Nanobody mutations against a META domain-containing protein from Lutimonas

The nanobody covers a patch of β-strands on this Lutimonas META domain-containing protein. Glycines, an alanine and a phenylalanine lie along the strands, with charged residues around them and in the flanking loops.

Target sequence: MKYLLFVLTLALTTMNPDKEGSELMKEWKVIKIKGVEKLSSSPTIEFQKEDSKAGGFAGCNNYFSTYKLSGNTLSFGNTGSTRKMCPDMSVENAFLNLLPRIARYEIVKKELYLYDQTDEILITAISQ

Starting nanobody: EVQLVESGGGLVQAGGSLRLSCVASGITLSKFLTAWYRQPPGNERDWVATIRKEIPDYADSVKGRFTVSRDNAKNTLYLQMNSLEPEDTATYYCWDFNKDIWGQGTLVTVSS

Folding the sequences together gives this model.
Amino acid sequence: MKYLLFVLTLALTTMNPDKEGSELMKEWKVIKIKGVEKLSSSPTIEFQKEDSKAGGFAGCNNYFSTYKLSGNTLSFGNTGSTRKMCPDMSVENAFLNLLPRIARYEIVKKELYLYDQTDEILITAISQ
Amino acid sequence: EVQLVESGGGLVQAGGSLRLSCVASGITLSKFLTAWYRQPPGNERDWVATIRKEIPDYADSVKGRFTVSRDNAKNTLYLQMNSLEPEDTATYYCWDFNKDIWGQGTLVTVSS
């Protein structure tokens, strides 16, 4: 009488907290902003995994925010900035106005795409 | 255990200078963003200066008079304040973005 060997394949989801969003945890240089034909300055976005902080250069001022990340869902919290005035504020205003609309991201090679809830591309950036 | 401690405030005559220090303990000051803010008596906290990835930036009211710097070996943020004016009178705070923490502040009083 042969006994059946049960092969219990545990799906070992290794709990690797560094894997979720790890490709996002870089500095990104913005190359396209919805509604802006020419970037006179290049905003940056850096994501910090510790404490879920994000920020960078907005075009004139430094900005700082928080984020929530789940899979490819990404949202920004309240955003603060420094209060300097530059001759051209248009890039910064456009960039900062779009942050609250971001709802998800996608990375393809070295390019970061930031989408709203309707899958419209709001911001395109490249890794540095 | 995690704290920022400002020092170097005091009473100074207009046109004088002060150097403020902010020493971090229990954390390493953020390479990303650290800043000086000030709160004039009875007013809101205003941005003064930021250092982001070794690049300083200043509020218009202090540009050319104030210099922010960081000594990573001492885990210390500095604010050199020259040509002080009575409107610079405030409690000065340092702030670390990553931990979102503030120091207790150091009072600067600039007399006429």
């Amino acid at each position: 009488m042969k006994y059946l060997l049960f092969v219990l394949t545990l799906a070992l989801t290794t709990m690797n907290p560094d894997k979720e969003g790890s490709e996002l945890m870089k500095e990104w240089k913005v190359i396209k902003i919805k509604g802006v034909e020419k970037l006179s300055s290049s905003p940056t976005i850096e994501f910090q995994k510790e404490d879920s902080k994000a920020g960078g250069f907005a075009g004139c001022n430094n900005y700082f925010s928080t984020y929530k990340l789940s899979g490819n869902t990404l949202s920004f919290g309240n955003t603060g900035s420094t209060r300097k005035m530059c001759p051209d504020m248009s890039v910064e205003n456009a960039f900062l106005n779009l942050l609250p609309r971001i709802a998800r991201y996608e990375i393809v090679k070295k390019e970061l795409y930031l989408y709203d809830q309707t899958d419209e591309i709001l911001i395109t950036a490249i890794s540095q | 255990e995690v704290q920022l401690v400002e020092s170097g405030g005091g009473l100074v005559q207009a046109g004088g200078s002060l150097r403020l220090s902010c020493v971090a303990s229990g954390i390493t000051l953020s390479k990303f963003l650290t800043a000086w803010y000030r709160q004039p008596p009875g007013n809101e906290r205003d941005w003064v200066a930021t250092i982001r990835k070794e690049i300083p930036d200043y509020a218009d009211s202090v540009k050319g008079r104030f210099t922010v710097s960081r000594d990573n070996a001492k885990n210390t943020l500095y604010l050199q304040m020259n040509s002080l004016e009575p409107e610079d009178t405030a409690t000065y705070y340092c702030w670390d973005f990553n931990k979102d923490i503030w120091g207790q502040g150091t009072l600067v009083t600039v007399s006429s």

All structures and binding effects here come from computation rather than measurement. Residues are numbered sequentially along each chain, with no antibody numbering scheme. Mutations are always in the binder, and each mutant is made from and compared with the template, the best design so far.

1. F32G removes a CDR1 ring that rests on the target's Glu46, Gly55 and Gly56. For this mutant, the predicted affinity declines sharply. No reliable binding arrangement emerges. The target's glycines leave the strand backbone exposed, and a large side chain is probably needed to cover it.

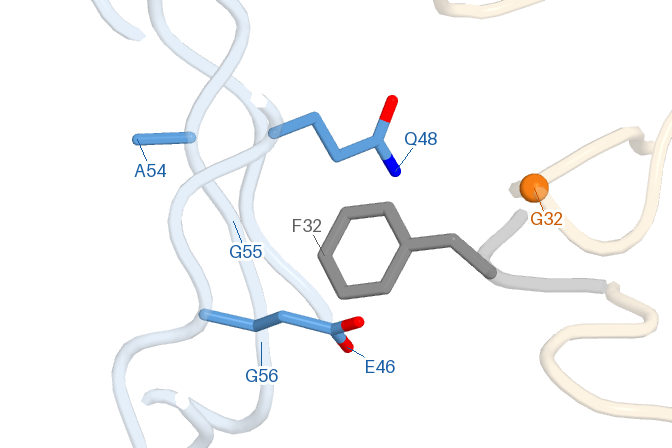
F32G near target Glu46, Gly55 and Gly56, with the old side chain gray, the new one orange and target residues blue. Throughout, dashed lines are the polar contacts of just the one model drawn; the text goes by what most predictions agree on, which may be fewer bonds.

2. F32Y adds a hydroxyl to that ring, while in CDR3, N98K replaces a contact with target Gln48 and D100Y replaces the salt-bridge partner of target Lys53. Together they seem to diminish predicted affinity greatly. The binder's placement becomes uncertain. Losing an acid and adding a lysine near a target lysine may be unfavorable, though no mutation is isolated.

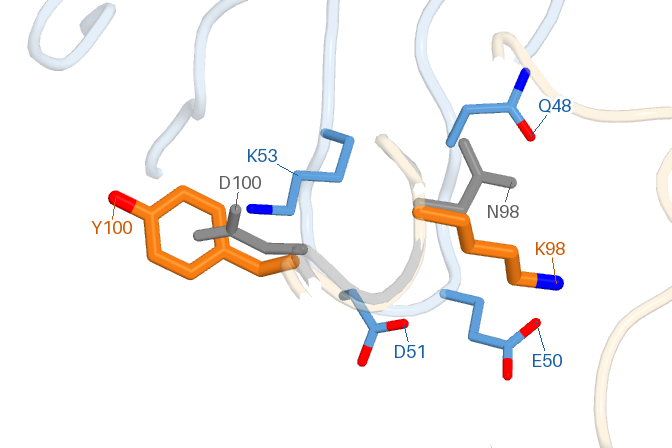
D100Y and N98K, laid onto the template's pose, near target Gln48 and Lys53.

3. D57Y changes a CDR2 aspartate that lies against target Lys84 and forms a salt bridge with it. In this model, the mutation appears to leave the binder much worse at binding the target. No dependable complex forms. Tyrosine gives up the charge pair and may be too bulky here.

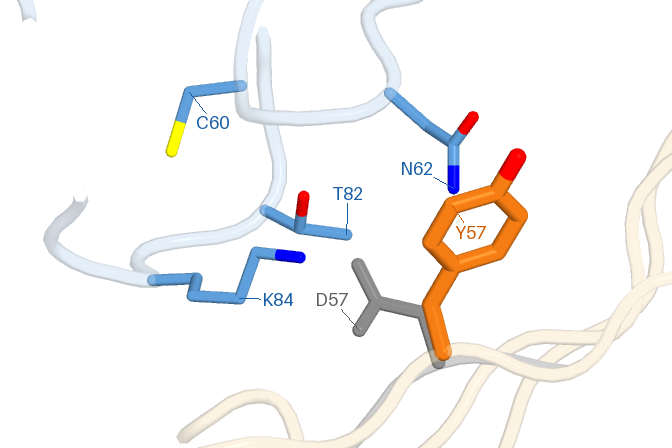
D57Y near target Asn62 and Lys84.

4. F97N replaces a CDR3 ring touching the target's Lys53, Ala54 and Phe64, and N98S shortens its neighbor beside target Gln48. Predicted affinity for the double mutant drops steeply. The binder finds no settled position. A small polar amide would plausibly cover this nonpolar patch poorly.

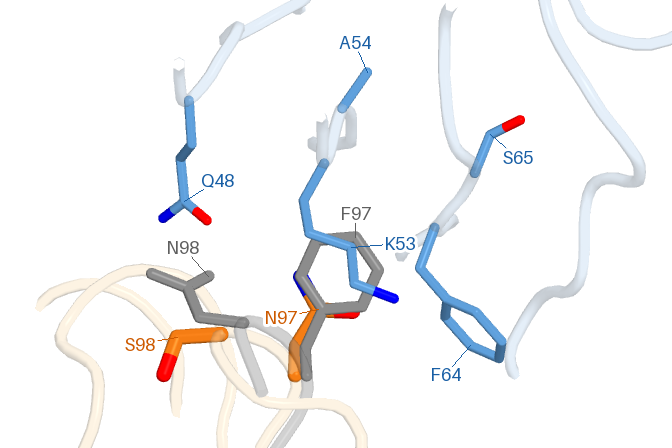
F97N and N98S near target Gln48, Lys53 and Phe64.

5. L33E puts an acid in CDR1 where leucine touches target Asn62 and Phe64. With it come D57N, neutralizing the partner of target Lys84, and N98S, beside target Gln48. The combination seems to weaken modelled binding severely. Its contacts cannot be assigned reliably. A charge against a phenyl ring and a lost salt bridge could both contribute.

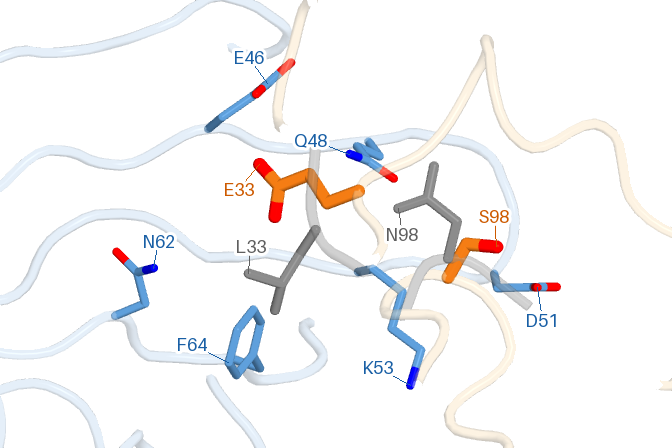
N98S and L33E near target Gln48, Asn62 and Phe64.

6. N98S now comes alone, at the asparagine resting against target Gln48. In this model, it appears to leave the binder better at binding. Ser98 hydrogen-bonds to Gln48, while binder Phe32 gains contact with that glutamine and binder Lys53 lies closer against target Glu27. The shorter side chain may let the surfaces settle together, which suggests that the other mutations caused the losses in mutants 4 and 5. N98S joins the template.

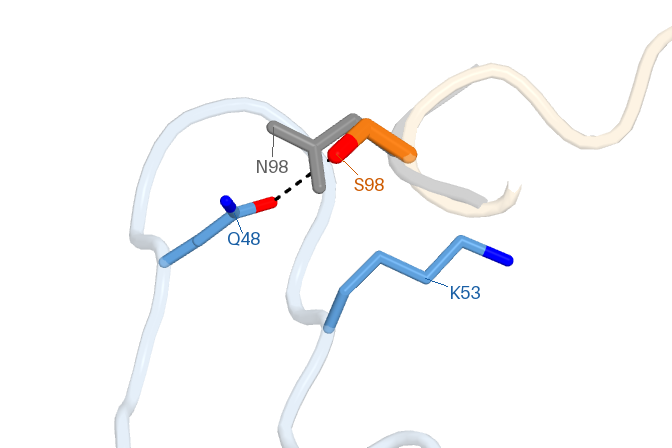
N98S near target Gln48 and Lys53.

7. K99Y replaces a CDR3 lysine that forms salt bridges with target Glu50 and Asp51. For this mutant, the computed affinity declines heavily. No convincing pose is found. This acidic loop probably needs a positive partner, which tyrosine cannot supply.

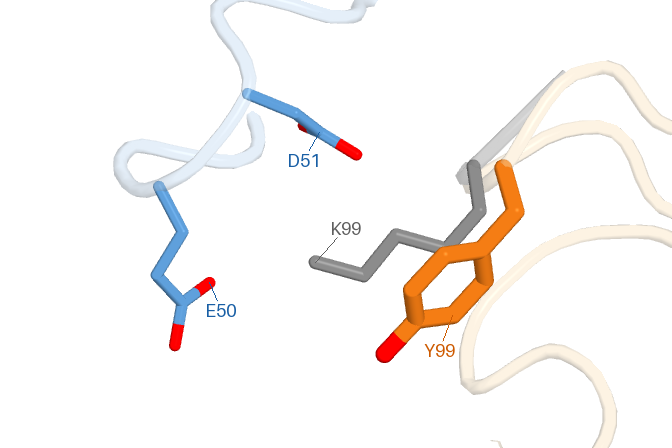
K99Y near target Glu50 and Asp51.

8. F97W enlarges the ring touching the target's Lys53, Ala54, Phe64 and Ser65, and K99H replaces the lysine paired with target Glu50 and Asp51. The pair seems to diminish predicted affinity greatly. Trp97 reaches Gln48 and Gly55 but leaves Ser65, and His99 makes no lasting contact. Binder Phe32 loses target Ala54 and Gly55. The larger ring may crowd Phe32, although the missing salt bridges could also explain the result.

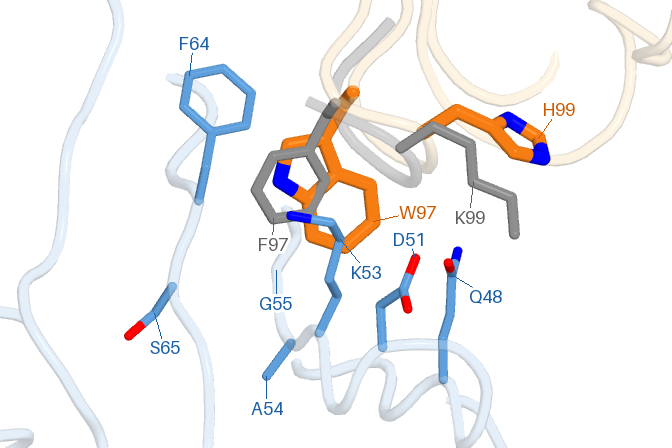
F97W and K99H near target Asp51, Lys53, Gly55 and Phe64.

9. F97A trims away the ring beside target Phe64, and K99D reverses the charge facing target Glu50 and Asp51. In this model, the binder appears far worse at binding. Its position is unresolved. Alanine likely leaves a gap, and aspartate would be repelled by the acidic loop.

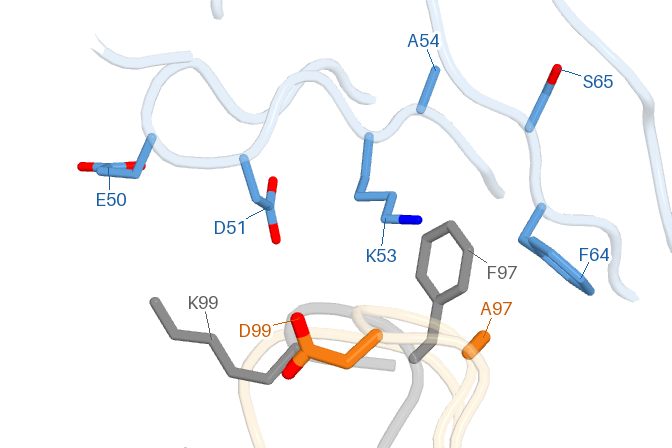
F97A and K99D near target Glu50, Asp51 and Phe64.

10. D57E lengthens the acid paired with target Lys84 by one methylene. The mutant's predicted affinity falls sharply. No trustworthy complex emerges. Since the charge is retained, the likely problem is side-chain length or geometry.

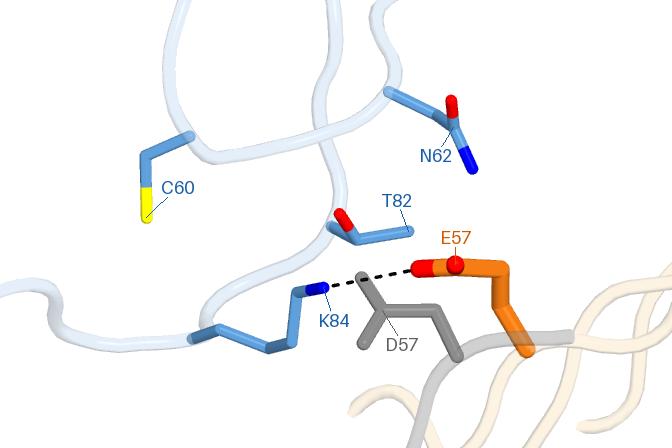
D57E near target Asn62 and Lys84.

11. In CDR2, T50S changes a threonine grazing target Asn62 and Thr82, and R52I replaces an arginine that touches target Gly56 and hydrogen-bonds to Asn62. F97L swaps the ring beside target Phe64 for an aliphatic group. These seem to reduce modelled affinity drastically. The pose is uncertain. Losing the arginine's hydrogen bond or the flat ring could each be responsible.

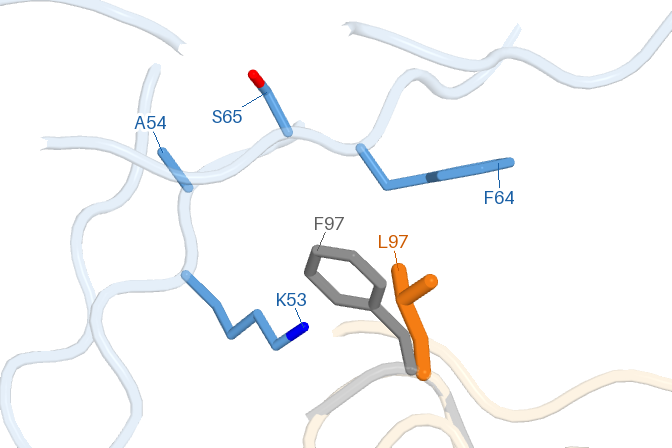
F97L, laid onto the template's pose, near target Lys53, Ala54 and Phe64.

12. F32I puts a branched side chain where the ring touches the target's Glu46, Gln48, Ala54 and Gly55. In this model, it appears to leave the binder worse at binding. Ile32 keeps these contacts except Ala54, and binder Leu33 picks up target Phe64. Hydrophobic bulk seems to preserve the pose, as glycine did not, but a ring probably covers the strand better.

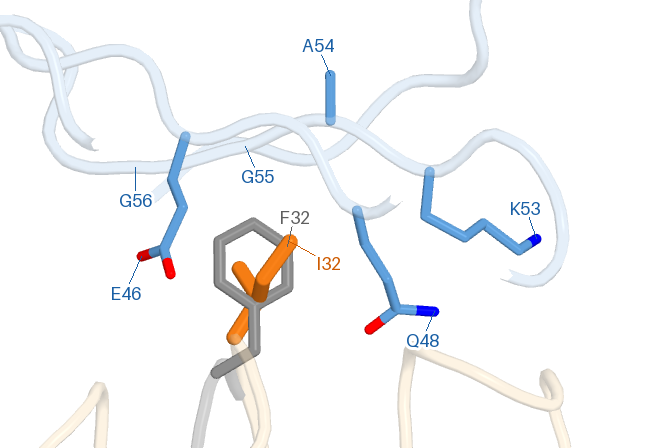
F32I near target Glu46, Gln48, Ala54 and Gly55.

13. T28I changes a CDR1 residue with no lasting target contact, and L33F enlarges a leucine touching target Asn62. For this mutant, the predicted affinity improves. Phe33 spans the target's Asn62, Tyr63 and Phe64, although binder Phe97 loses target Ala54. Ile28 stays off the interface. Broader coverage of the strand is a plausible reason, but an indirect effect of Ile28 cannot be excluded. Both mutations enter the template.

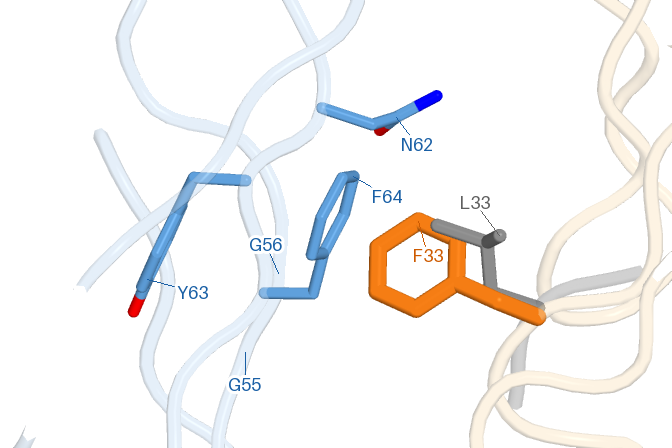
L33F near target Asn62, Tyr63 and Phe64.

14. F32V shrinks the ring lying over the target's Glu46, Gln48 and Lys53 to Gly55. R52K replaces an arginine that pairs with target Glu27, touches Gly56 and hydrogen-bonds to Asn62. They seem to diminish computed affinity greatly. No clear binding mode remains. Valine probably covers too little, and lysine keeps the charge without arginine's flat, hydrogen-bonding guanidinium group.

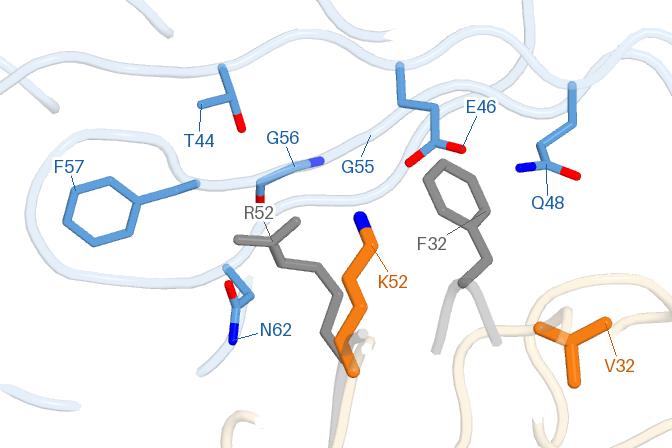
R52K and F32V, laid onto the template's pose, near target Glu46, Gly55, Gly56 and Asn62.

15. F97I replaces the ring contacting the target's Lys53, Phe64 and Ser65. In this model, the binder appears much worse at binding. It cannot be placed reliably. This single mutation suggests that hydrophobicity is not enough at position 97, and that the ring's shape or its contact with Phe64 matters.

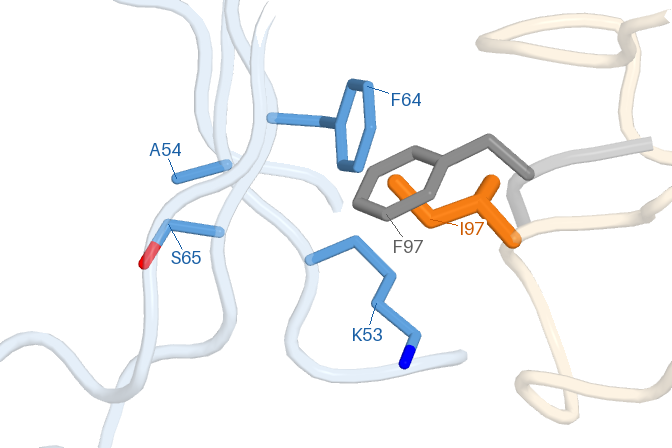
F97I near target Lys53, Phe64 and Ser65.

16. D57G removes the side chain paired with target Lys84, and K99Y replaces the one paired with target Glu50 and Asp51. Predicted affinity declines steeply for this mutant. The complex is poorly defined. K99Y alone did as much on an earlier template, so little can be inferred about glycine at 57.

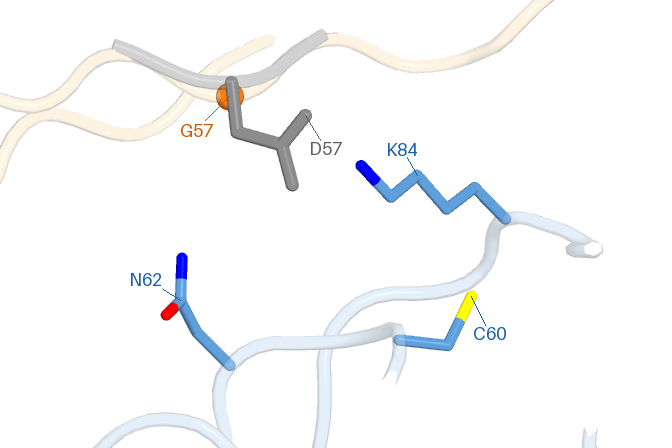
D57G, laid onto the template's pose, near target Asn62 and Lys84.

17. D57F puts a phenyl ring in place of the aspartate bridging to target Lys84. It seems to diminish predicted affinity severely. Phe57 only brushes target Asn62 and no longer engages Lys84. As with tyrosine, a bulky group apparently offers nothing to offset the lost charge pair.

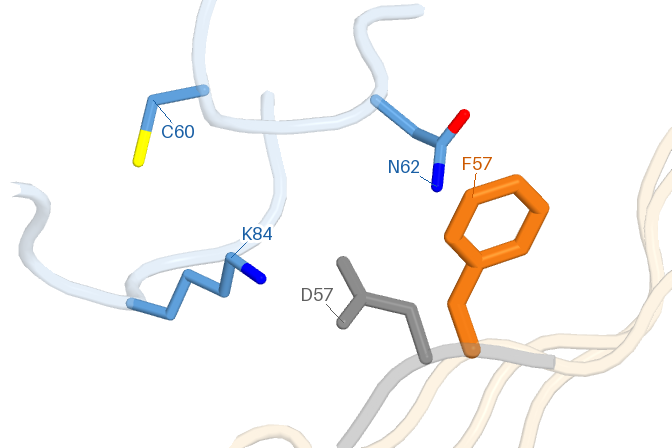
D57F near target Asn62 and Lys84.

18. T50G removes a side chain lightly touching target Asn62 and Thr82, and D57S shortens and neutralizes the partner of target Lys84. In this model, they appear to leave the binder no better or worse at binding. Gly50 has no lasting contact, and Ser57 hydrogen-bonds to Asn62. Binder Phe33 trades target Tyr63 for Thr82, while binder Arg52 and Phe97 gain contact with target Asn62 and Ala54, respectively. These changes may offset the lost salt bridge, perhaps helped by room freed at position 50. The template is unchanged.

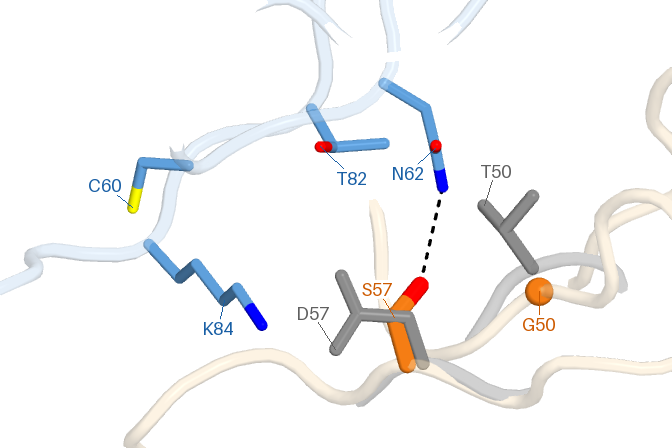
D57S and T50G near target Asn62, Thr82 and Lys84.

19. F33L restores leucine where the ring spans the target's Asn62 to Phe64. T34V changes a neighbor with no lasting target contact, and S98V replaces a serine that now only skims target Asp51 and Lys53. For this mutant, the predicted affinity improves. Val98 rests against target Glu50, Leu33 touches its strand only lightly, and Val34 stays off the interface. Binder Arg52, Lys53 and Phe97 gain contact with target Asn62, Glu46 and Ala54, respectively. Binder Phe32 loses target Ala54, and the salt bridges from Arg52 to Glu27 and Lys99 to Asp51 disappear. This mixed exchange does not clearly explain the gain, and no mutation can be credited alone. All three are kept.

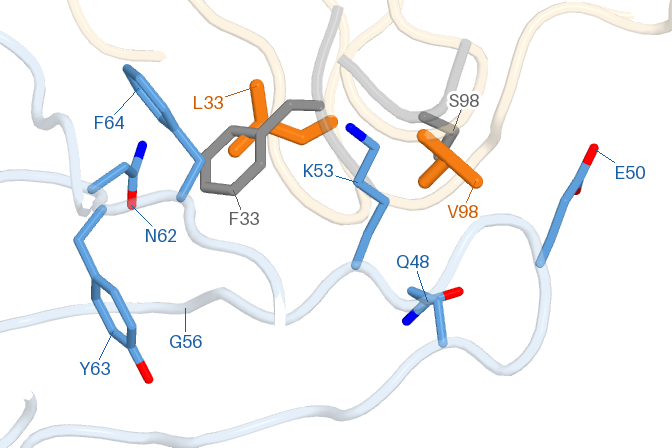
F33L and S98V near target Glu50, Asn62 and Phe64.

Mutant 19 is the best design overall. It differs from the start by T28I, T34V and N98V, and is predicted to bind far better, with a confidently modelled interface.

Final nanobody: EVQLVESGGGLVQAGGSLRLSCVASGIILSKFLVAWYRQPPGNERDWVATIRKEIPDYADSVKGRFTVSRDNAKNTLYLQMNSLEPEDTATYYCWDFVKDIWGQGTLVTVSS

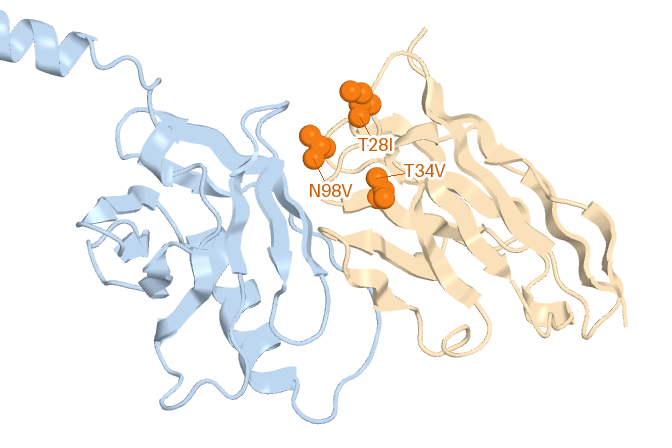
The whole final complex, with the target pale blue, the binder pale orange and side chains that differ from the start as orange spheres.

The predictions favor two phenylalanines on the target's strands: binder Phe32 over Glu46, Gln48 and Gly55, and binder Phe97 against Lys53, Ala54 and Phe64. Every mutant replacing either is predicted to bind worse. Binder Trp95 also touches target Phe64, and framework Trp47 meets target Thr82 and Arg83, though neither is varied.

Around these rings, the models favor matched charges and hydrogen bonds. Binder Lys99 pairs with target Glu50, and binder Arg52 hydrogen-bonds to target Asn62. Binder Lys53 pairs with target Glu27 and Glu46, and binder Asp100 with target Lys53. Support is strongest for Lys99, since Arg52 and Asp100 change only in combinations and binder Lys53 never does. Position 57 favors a short polar side chain, either aspartate facing target Lys84 or serine when accompanied by Gly50.

There is more latitude at binder position 98, where small serine and valine both appear in designs predicted to improve, and at 33, which accommodates leucine or phenylalanine. The predictions argue against giving up the rings at 32 and 97, removing the positive charge at 99, or placing a longer or aromatic side chain at 57.